# Shaping a minibinder against bacterioferritin

Bacterioferritin is an iron-storage protein of bacteria. The site considered here is a mostly helical surface, bordered by loop residues, where nonpolar side chains lie among acidic and basic ones.

Target sequence: MNQKVIDLLNEARARELGAISQYMTQHYELEDTQFGKLAERLKAIGVEEMRHAEALAERILFLGGLPVTKPSGETKRKEEIPALLRTDIGLEQEAVAMYNRSAGICAQEGDNVSRNLFEKLAKEEEEHLDEFENTADHVDKLGAAYLATLTG

Starting minibinder, 89 residues: MKAAKVIKEVMDFIFAGDKAVGIAEFIVILKIFVDNPALSKKEKKEALDVVLQELKEKKPKTDDPKVLAKRKEAVKTAKKLKKEAKKLN

Predicted complex (target, then binder):
């Protein structure tokens, strides 16, 4: 049983549970403000994070660890769209950095399966980051015209 | 009612494989969902009613004792959370 790797997987899992909380909260709050298309994207990304948390739990159990059940971080509420996107970009940047660092540590520990899991997750979080960065750039450059495309 | 619709979609997604680990994950997600401060007490109760109905209607695809046990745990958790939401008046 490699407790160092289990601790990295559980740190990631707590982050995933926090991201689920954040993106689902944003989904509910944007539905109230009529930005339904953006709200739908946030729900979809939140569901993808549920897959990440499940994959991490499966790996933790295989290694003989106990998956954590509490999210890390603090869920932000009632943000306007520019601030909401900055929050999401920050969460995804943190994930990419954490998972790349954790993959390196797993390699040092001789656990290539956990290394590969972190590398796969890092790639998927880069896709989320790209989407949020592009959305934020469009909001910045196009303003109200672009916001109208996010209504549902 | 939007919360009830979302939780049903999550259930459909998570339960597609009918695995014990997936049901365990659903239980964790359900607690995060119910703890969400953006949802009213009414929305939480309605979503939990949907969870209980879906668990009743979705028959297990397997006789695996781990899956059956986790389904029972999900029912117990949903009932407990619904009772707790009632007390938070």
């Amino acid at each position: 049983m490699n407790q160092k790797v289990i601790d990295l997987l559980n740190e990631a899992r707590a982050r995933e549970l926090g991201a689920i909380s954040q993106y689902m909260t944003q989904h509910y709050e944007l539905e109230d403000t009529q930005f339904g298309k953006l709200a739908e994207r946030l729900k979809a990304i939140g569901v993808e994070e549920m897959r990440h948390a499940e994959a991490l739990a499966e790996r933790i159990l295989f290694l003989g660890g106990l998956p954590v059940t509490k999210p890390s971080g603090e869920t932000k509420r009632k943000e306007e769209i520019p601030a909401l996107l900055r929050t999401d970009i920050g969460l995804e940047q943190e994930a990419v950095a954490m998972y790349n660092r954790s993959a390196g540590i797993c390699a040092q520990e001789g656990d290539n399966v956990s290394r590969n899991l972190f590398e796969k997750l890092a790639k998927e979080e880069e896709e989320h980051l790209d989407e949020f960065e592009n959305t934020a750039d469009h909001v910045d450059k196009l303003g109200a015209a672009y916001l109208a495309t996010l209504t549902g | 009612m939007k919360a009830a619709k979302v939780i049903k979609e999550v259930m459909d997604f998570i339960f597609a494989g009918d695995k014990a680990v997936g049901i365990a994950e659903f239980i964790v997600i359900l607690k995060i969902f119910v703890d969400n401060p953006a949802l009213s007490k009414k929305e939480k109760k309605e979503a939990l009613d949907v969870v209980l109905q879906e668990l009743k209607e979705k028959k297990p695809k397997t006789d695996d004792p781990k899956v059956l046990a986790k389904r029972k745990e999900a029912v117990k958790t949903a009932k407990k959370l619904k009772k707790e939401a009632k007390k938070l008046n």

The structures and binding effects described here may be plausible, but all are computed and none is measured.

At the start, the binder's helix 1 lies against target Tyr28, Lys43, Val47, Met50 and Arg51. Its helix 2 runs from target Glu58 past Arg13 and Leu17 to Tyr28, and the following loop reaches target Thr25 and Arg77. Each design is made from, and compared with, the reference: the best design so far, initially the starting sequence.

## The helices around target Met50

Should we expect Ile14Gln to leave binding intact, or change it?

Result: The prediction is a change for the better. In binder helix 1, Ile14 has no lasting contact with the target, whereas glutamine grazes target Met50 and Glu54. A polar amide may suit this partly charged edge, though such light contacts explain little. This design becomes the reference.

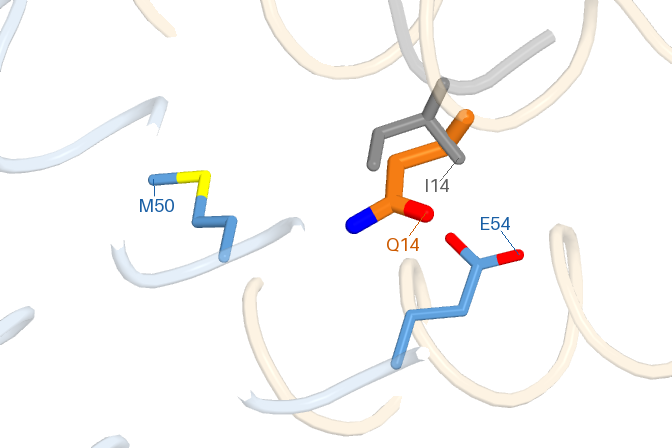
Ile14Gln beside target Met50 and Glu54, with the old side chain gray, the new one orange and target residues blue. Throughout, dashed lines are the polar contacts of just the one model drawn; the text counts only contacts that most of the models share.

Might the Val10Met + Ile32Pro design be expected to bind more poorly?

Result: Yes, far poorer binding is expected. In the reference, binder Val10 rests on target Met50, and binder Ile32 on target Leu17, Ser21 and Pro71. The variant cannot be placed reliably. Proline lacks a backbone amide hydrogen and may disrupt helix 2, although the methionine could also contribute. The reference stands.

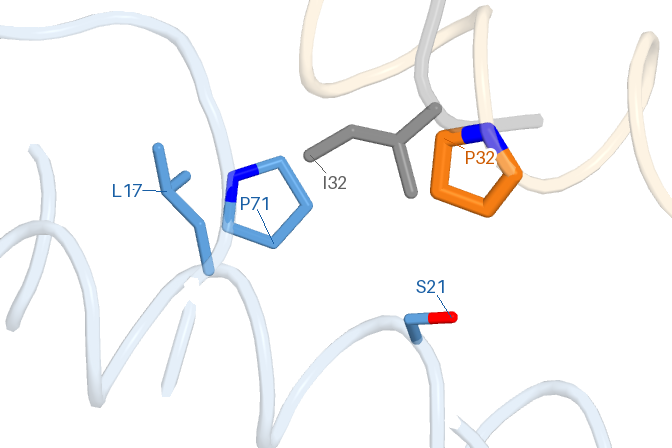
Ile32Pro, overlaid on the reference pose, with target Leu17, Ser21 and Pro71.

What's the binding verdict on Phe13Asp + Lys45Leu?

Result: Favorable, with stronger binding predicted. Phe13, in binder helix 1, lies against target Val47, Met50 and Arg51; aspartate trades that packing for a salt bridge to Arg51. Binder position 45, in helix 3, makes no persistent contact either way. The charge pair is the likelier cause, though it is not tested alone. Both substitutions are carried forward.

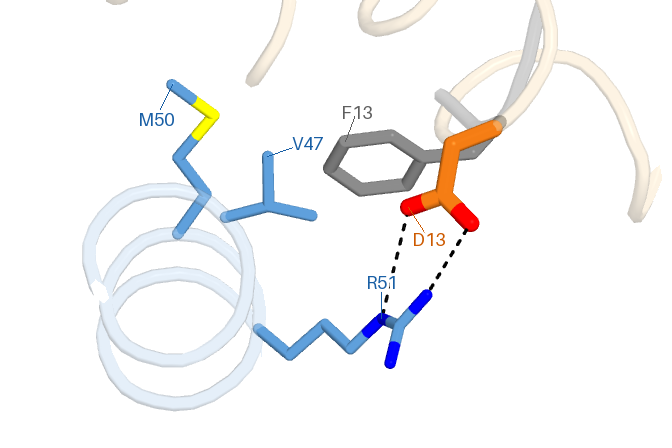
Phe13Asp with target Val47, Met50 and Arg51.

## Helix 2 and its neighbors

Is the Val21Arg + Leu39Met design predicted to bind more strongly than the reference?

Result: No, it is predicted to be much weaker. Arginine at binder position 21 keeps valine's contact with target Glu58 and adds a salt bridge. In the binder's loop, however, Leu39 sits against target Tyr28, while methionine only brushes Tyr28 and Arg77. Binder Ile29 also loses target Ile20. The lost packing may outweigh the new charge pair, and neither substitution is kept.

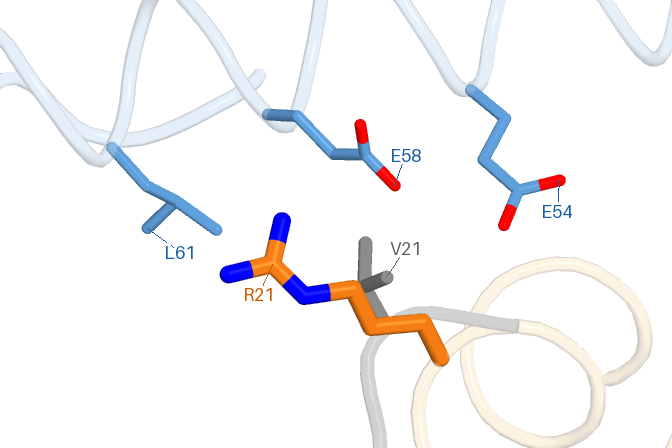
Val21Arg with target Glu54, Glu58 and Leu61.

Would the binder be expected to bind better or worse after Ala4Glu + Glu25Asn?

Result: Better, by prediction. Binder Glu25 forms a salt bridge with target Arg13 and leans on target Glu54. Asparagine hydrogen-bonds to that arginine and to the backbone of target Met50, and fits against Ala53 and Glu54. Binder Val21 gains target Ala57 and Leu61, while binder Ile29 loses target Ile20. A shorter, neutral side chain plausibly settles more easily beside acidic Glu54. Binder position 4 has no stable contact before or after, but its share cannot be separated. Both substitutions join the reference.

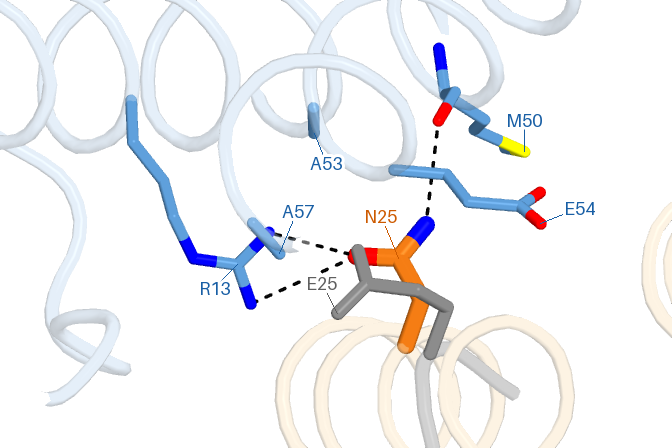
Glu25Asn with target Arg13, Met50, Ala53, Glu54 and Ala57.

Should we expect Glu9Leu + Val21Ile to preserve binding, or alter it?

Result: Alter it, for the worse, according to the model. Binder Glu9 forms a salt bridge with target Lys43, whereas leucine merely skims target Val47. Isoleucine at binder position 21 retains target Ala57 and Glu58 but loses Leu61. Binder Val6, Asn25 and Phe33 also lose target Lys43, Ala53 and Tyr28, respectively, suggesting a general loosening. The reference is unchanged.

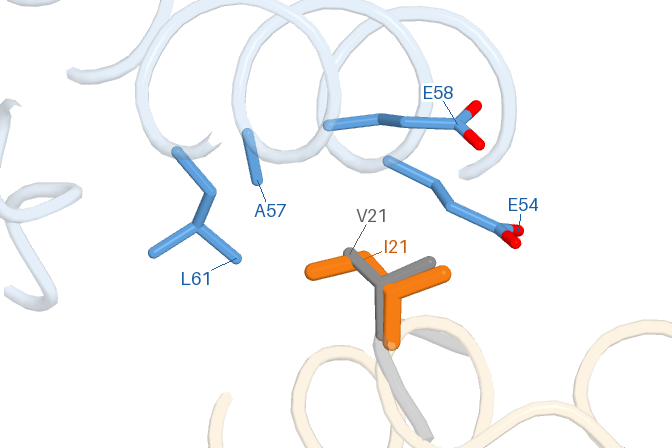
Val21Ile with target Glu54, Ala57, Glu58 and Leu61.

Might Gly22Lys + Val28Tyr be expected to weaken binding?

Result: Yes, much weaker binding is expected. In helix 2, binder Gly22 just reaches target Glu54, and binder Val28 nestles against target Leu17 and Thr69. Both substitutions add bulk where room may be scarce, but the variant has no dependable pose to confirm crowding. Neither is retained.

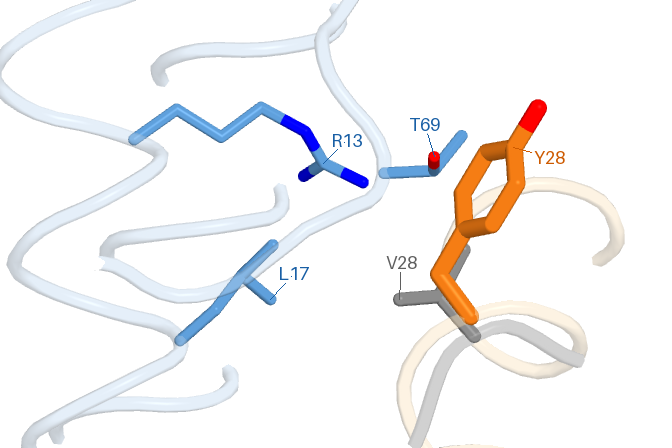
Val28Tyr with target Arg13, Leu17 and Thr69.

## The central face and its charged rim

What's the binding verdict on Val6Ala + Ile29Arg?

Result: Unfavorable, with far weaker binding predicted. Binder Val6 touches target Tyr28 and Lys43, and binder Ile29 lies on target Met50. The variant's placement is uncertain. Alanine offers less packing surface and arginine brings a charge to a nonpolar contact, so either could be responsible. The reference stays.

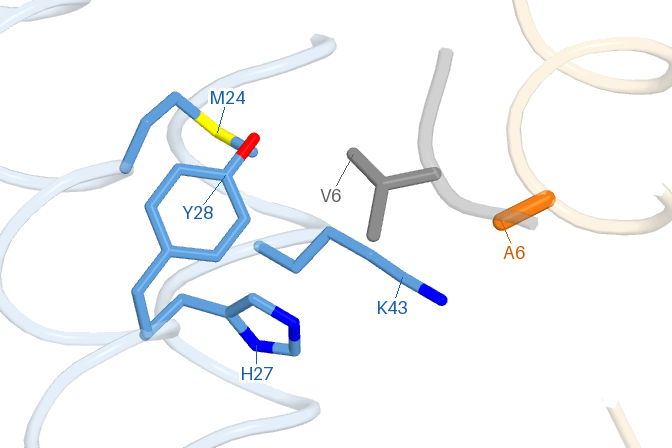
Val6Ala, overlaid on the reference pose, with target Met24, His27, Tyr28 and Lys43.

Is the Lys19Arg design modelled as a stronger binder than the reference?

Result: No, it is modelled as about equivalent. Binder Lys19, in the loop before helix 2, forms a salt bridge with target Glu58. Arginine's broader charged group reaches both Glu54 and Glu58 on the target. The added pairing brings no clear benefit, perhaps because water competes for these charges. Lysine remains.

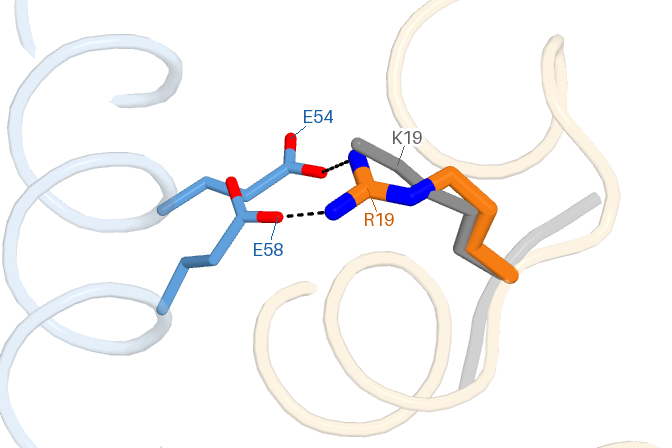
Lys19Arg with target Glu54 and Glu58.

Would predicted binding be better or worse after Asn25Leu + Ile29Phe?

Result: Far worse, the computation suggests. Leucine cannot make the side-chain hydrogen bonds that link binder Asn25 to target Arg13 and the Met50 backbone. Phenylalanine puts a large ring where binder Ile29 meets that same methionine. No trustworthy bound arrangement emerges, so lost hydrogen bonds and crowding are both only possible causes. The design is set aside.

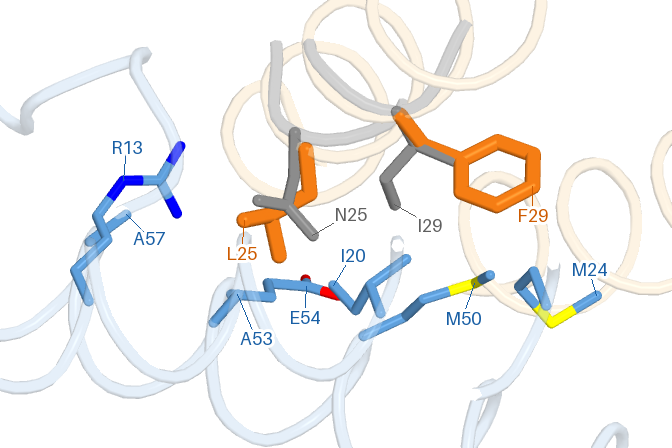
Asn25Leu + Ile29Phe, overlaid on the reference pose, with target residues including Arg13, Met50, Ala53 and Glu54.

Should we expect Val10Thr + Val21Leu to leave binding as it is, or change it?

Result: A large change for the worse is predicted. Threonine at binder position 10 still meets target Met50, though with a more polar side chain. Leucine at binder position 21 contacts target Glu54 and Glu58, giving up Ala57 and Leu61. Binder Lys19 loses its salt bridge, and binder Asn25 loses target Ala53. Binder Val6 gains target His27, but binder Lys5 approaches the like charge of target Lys43. These scattered changes may add up. Neither substitution is kept.

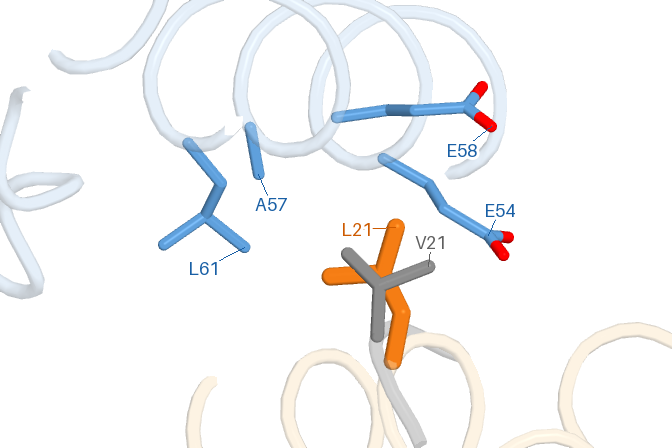
Val21Leu with target Glu54, Ala57, Glu58 and Leu61.

## The loop after helix 2 and the adjoining helical face

Might the Asp13Gln + Ala38Gln design be expected to bind less well?

Result: Yes, poorer binding is expected. Glutamine at binder position 13 still touches target Arg51 and adds a hydrogen bond to the backbone of target Val47, but the salt bridge disappears. Binder loop position 38 contacts target Glu29 either way, while binder Val6 loses target Lys43. This supports, without proving, the value of a negative charge facing Arg51. The reference holds.

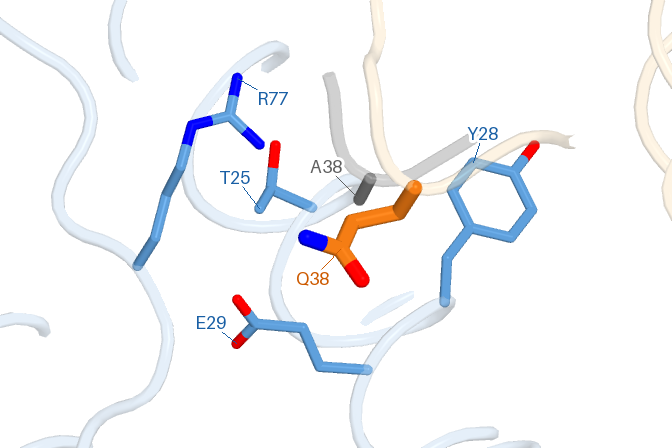
Ala38Gln with target Thr25, Tyr28, Glu29 and Arg77.

What's the binding verdict on Val21Tyr + Val28Trp?

Result: Unfavorable, with a large computed loss of binding. Binder Val21 fits against target Ala57, Glu58 and Leu61, and binder Val28 against target Leu17 and Thr69. With aromatic rings at both positions, the model finds no convincing pose, possibly because helix 2 can no longer lie close to the target. Both valines stay.

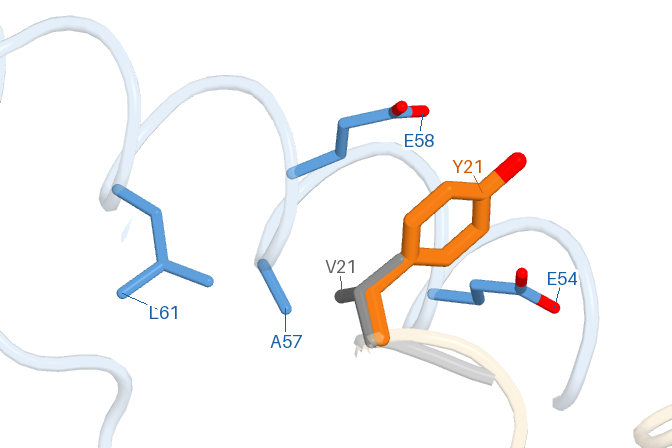
Val21Tyr, overlaid on the reference pose, with target Glu54, Ala57, Glu58 and Leu61.

Is Val28Asp + Ala38Leu expected to give a stronger binder than the reference?

Result: No, a weaker one is expected. Aspartate at binder position 28 keeps target Thr69 and gains a salt bridge to target Arg13, but loses Leu17. Leucine at binder position 38 adds target Thr25 and Arg77 to the existing Glu29 contact. The cost may lie in replacing a nonpolar partner for Leu17 with a charge, though the leucine cannot be excluded. Neither is carried forward.

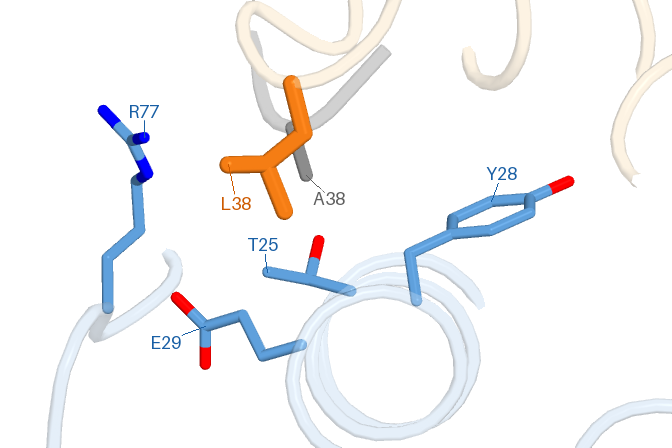
Ala38Leu with target Thr25, Tyr28, Glu29 and Arg77.

Would the binder be expected to bind better or worse after Phe33Ile + Ala38Thr?

Result: Much worse, by prediction. Phe33, in binder helix 2, rests against target Tyr28, whereas isoleucine maintains no contact. Threonine at binder position 38 leaves target Glu29 and only grazes Thr25 and Arg77, and the binder shifts on the target. Losing the aromatic pairing could unseat this end, although both substitutions may contribute. The reference is retained.

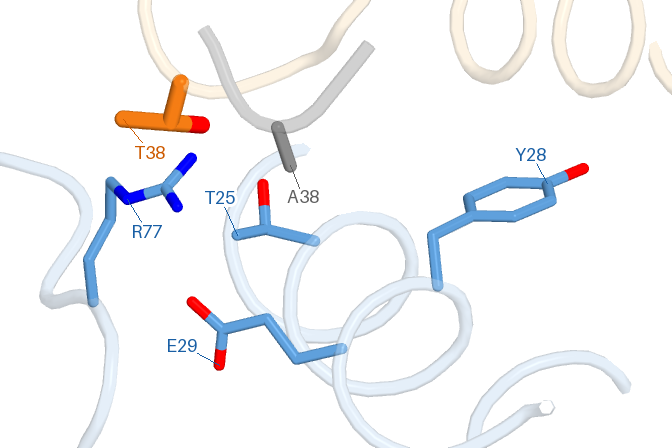
Ala38Thr with target Thr25, Tyr28, Glu29 and Arg77.

Should we expect Glu9Trp + Val21Lys to leave binding intact, or change it?

Result: Change it, with a steep decline predicted. Tryptophan cannot reproduce the salt bridge from binder Glu9 to target Lys43. Lysine replaces the compact binder Val21 with a long, charged chain beside target Ala57, Glu58 and Leu61. Either could disturb the fit, but there is no reliable pose to inspect. Neither substitution is adopted.

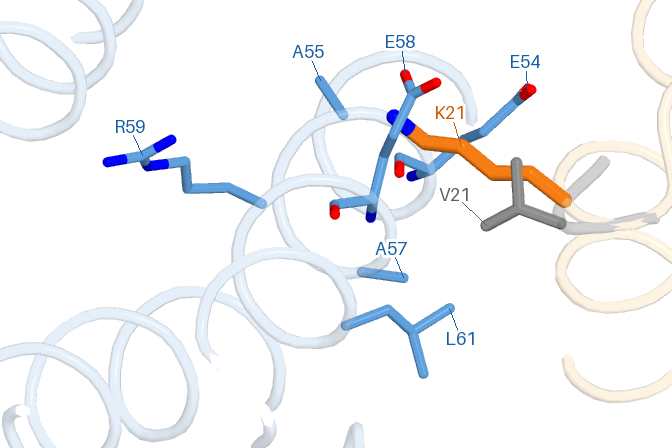
Val21Lys, overlaid on the reference pose, with target residues including Ala57, Glu58 and Leu61.

## The whole interface

The best design overall carries Ala4Glu + Phe13Asp + Ile14Gln + Glu25Asn + Lys45Leu and is predicted to bind far better than the start, in a confidently modelled pose.

Final sequence: MKAEKVIKEVMDDQFAGDKAVGIANFIVILKIFVDNPALSKKEKLEALDVVLQELKEKKPKTDDPKVLAKRKEAVKTAKKLKKEAKKLN

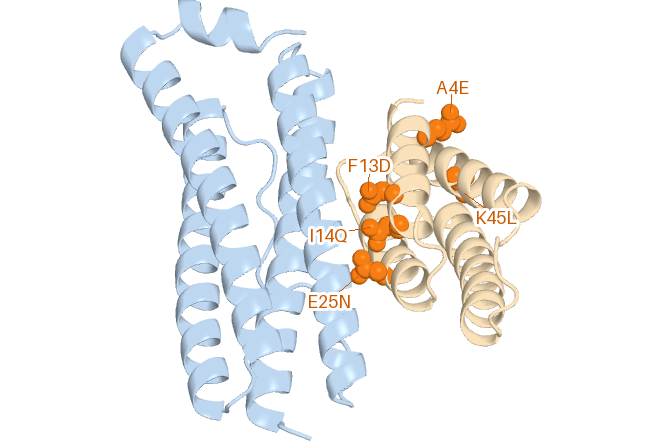
The final complex, with the target pale blue, the binder pale orange and side chains that differ from the start as orange spheres.

Most substitutions come in pairs, so preferences at single positions are inferences. The predictions favor a nonpolar center: binder Val10 and Ile29 on target Met50, binder Val28 and Ile32 on target Leu17, and binder Val6, Phe33 and Leu39 around target Tyr28. Binder position 21 appears to suit a compact valine, since every design with a larger residue there fares worse.

Around that center, they favor matched polar groups: acidic binder residues at 9 and 13 facing target Lys43 and Arg51, and lysine or arginine at 19 facing target Glu58. They also favor glutamine at binder position 14 and a short amide at 25 that hydrogen-bonds to target Arg13 and the Met50 backbone.

The predictions argue against proline within helix 2, aromatic bulk or charge at binder positions 21, 28 and 29, and removing the ring at 33. Designs that gain a salt bridge at 21 or 28 while losing nonpolar packing are still predicted to bind more weakly, so keep the center closely fitted and place charges at its rim.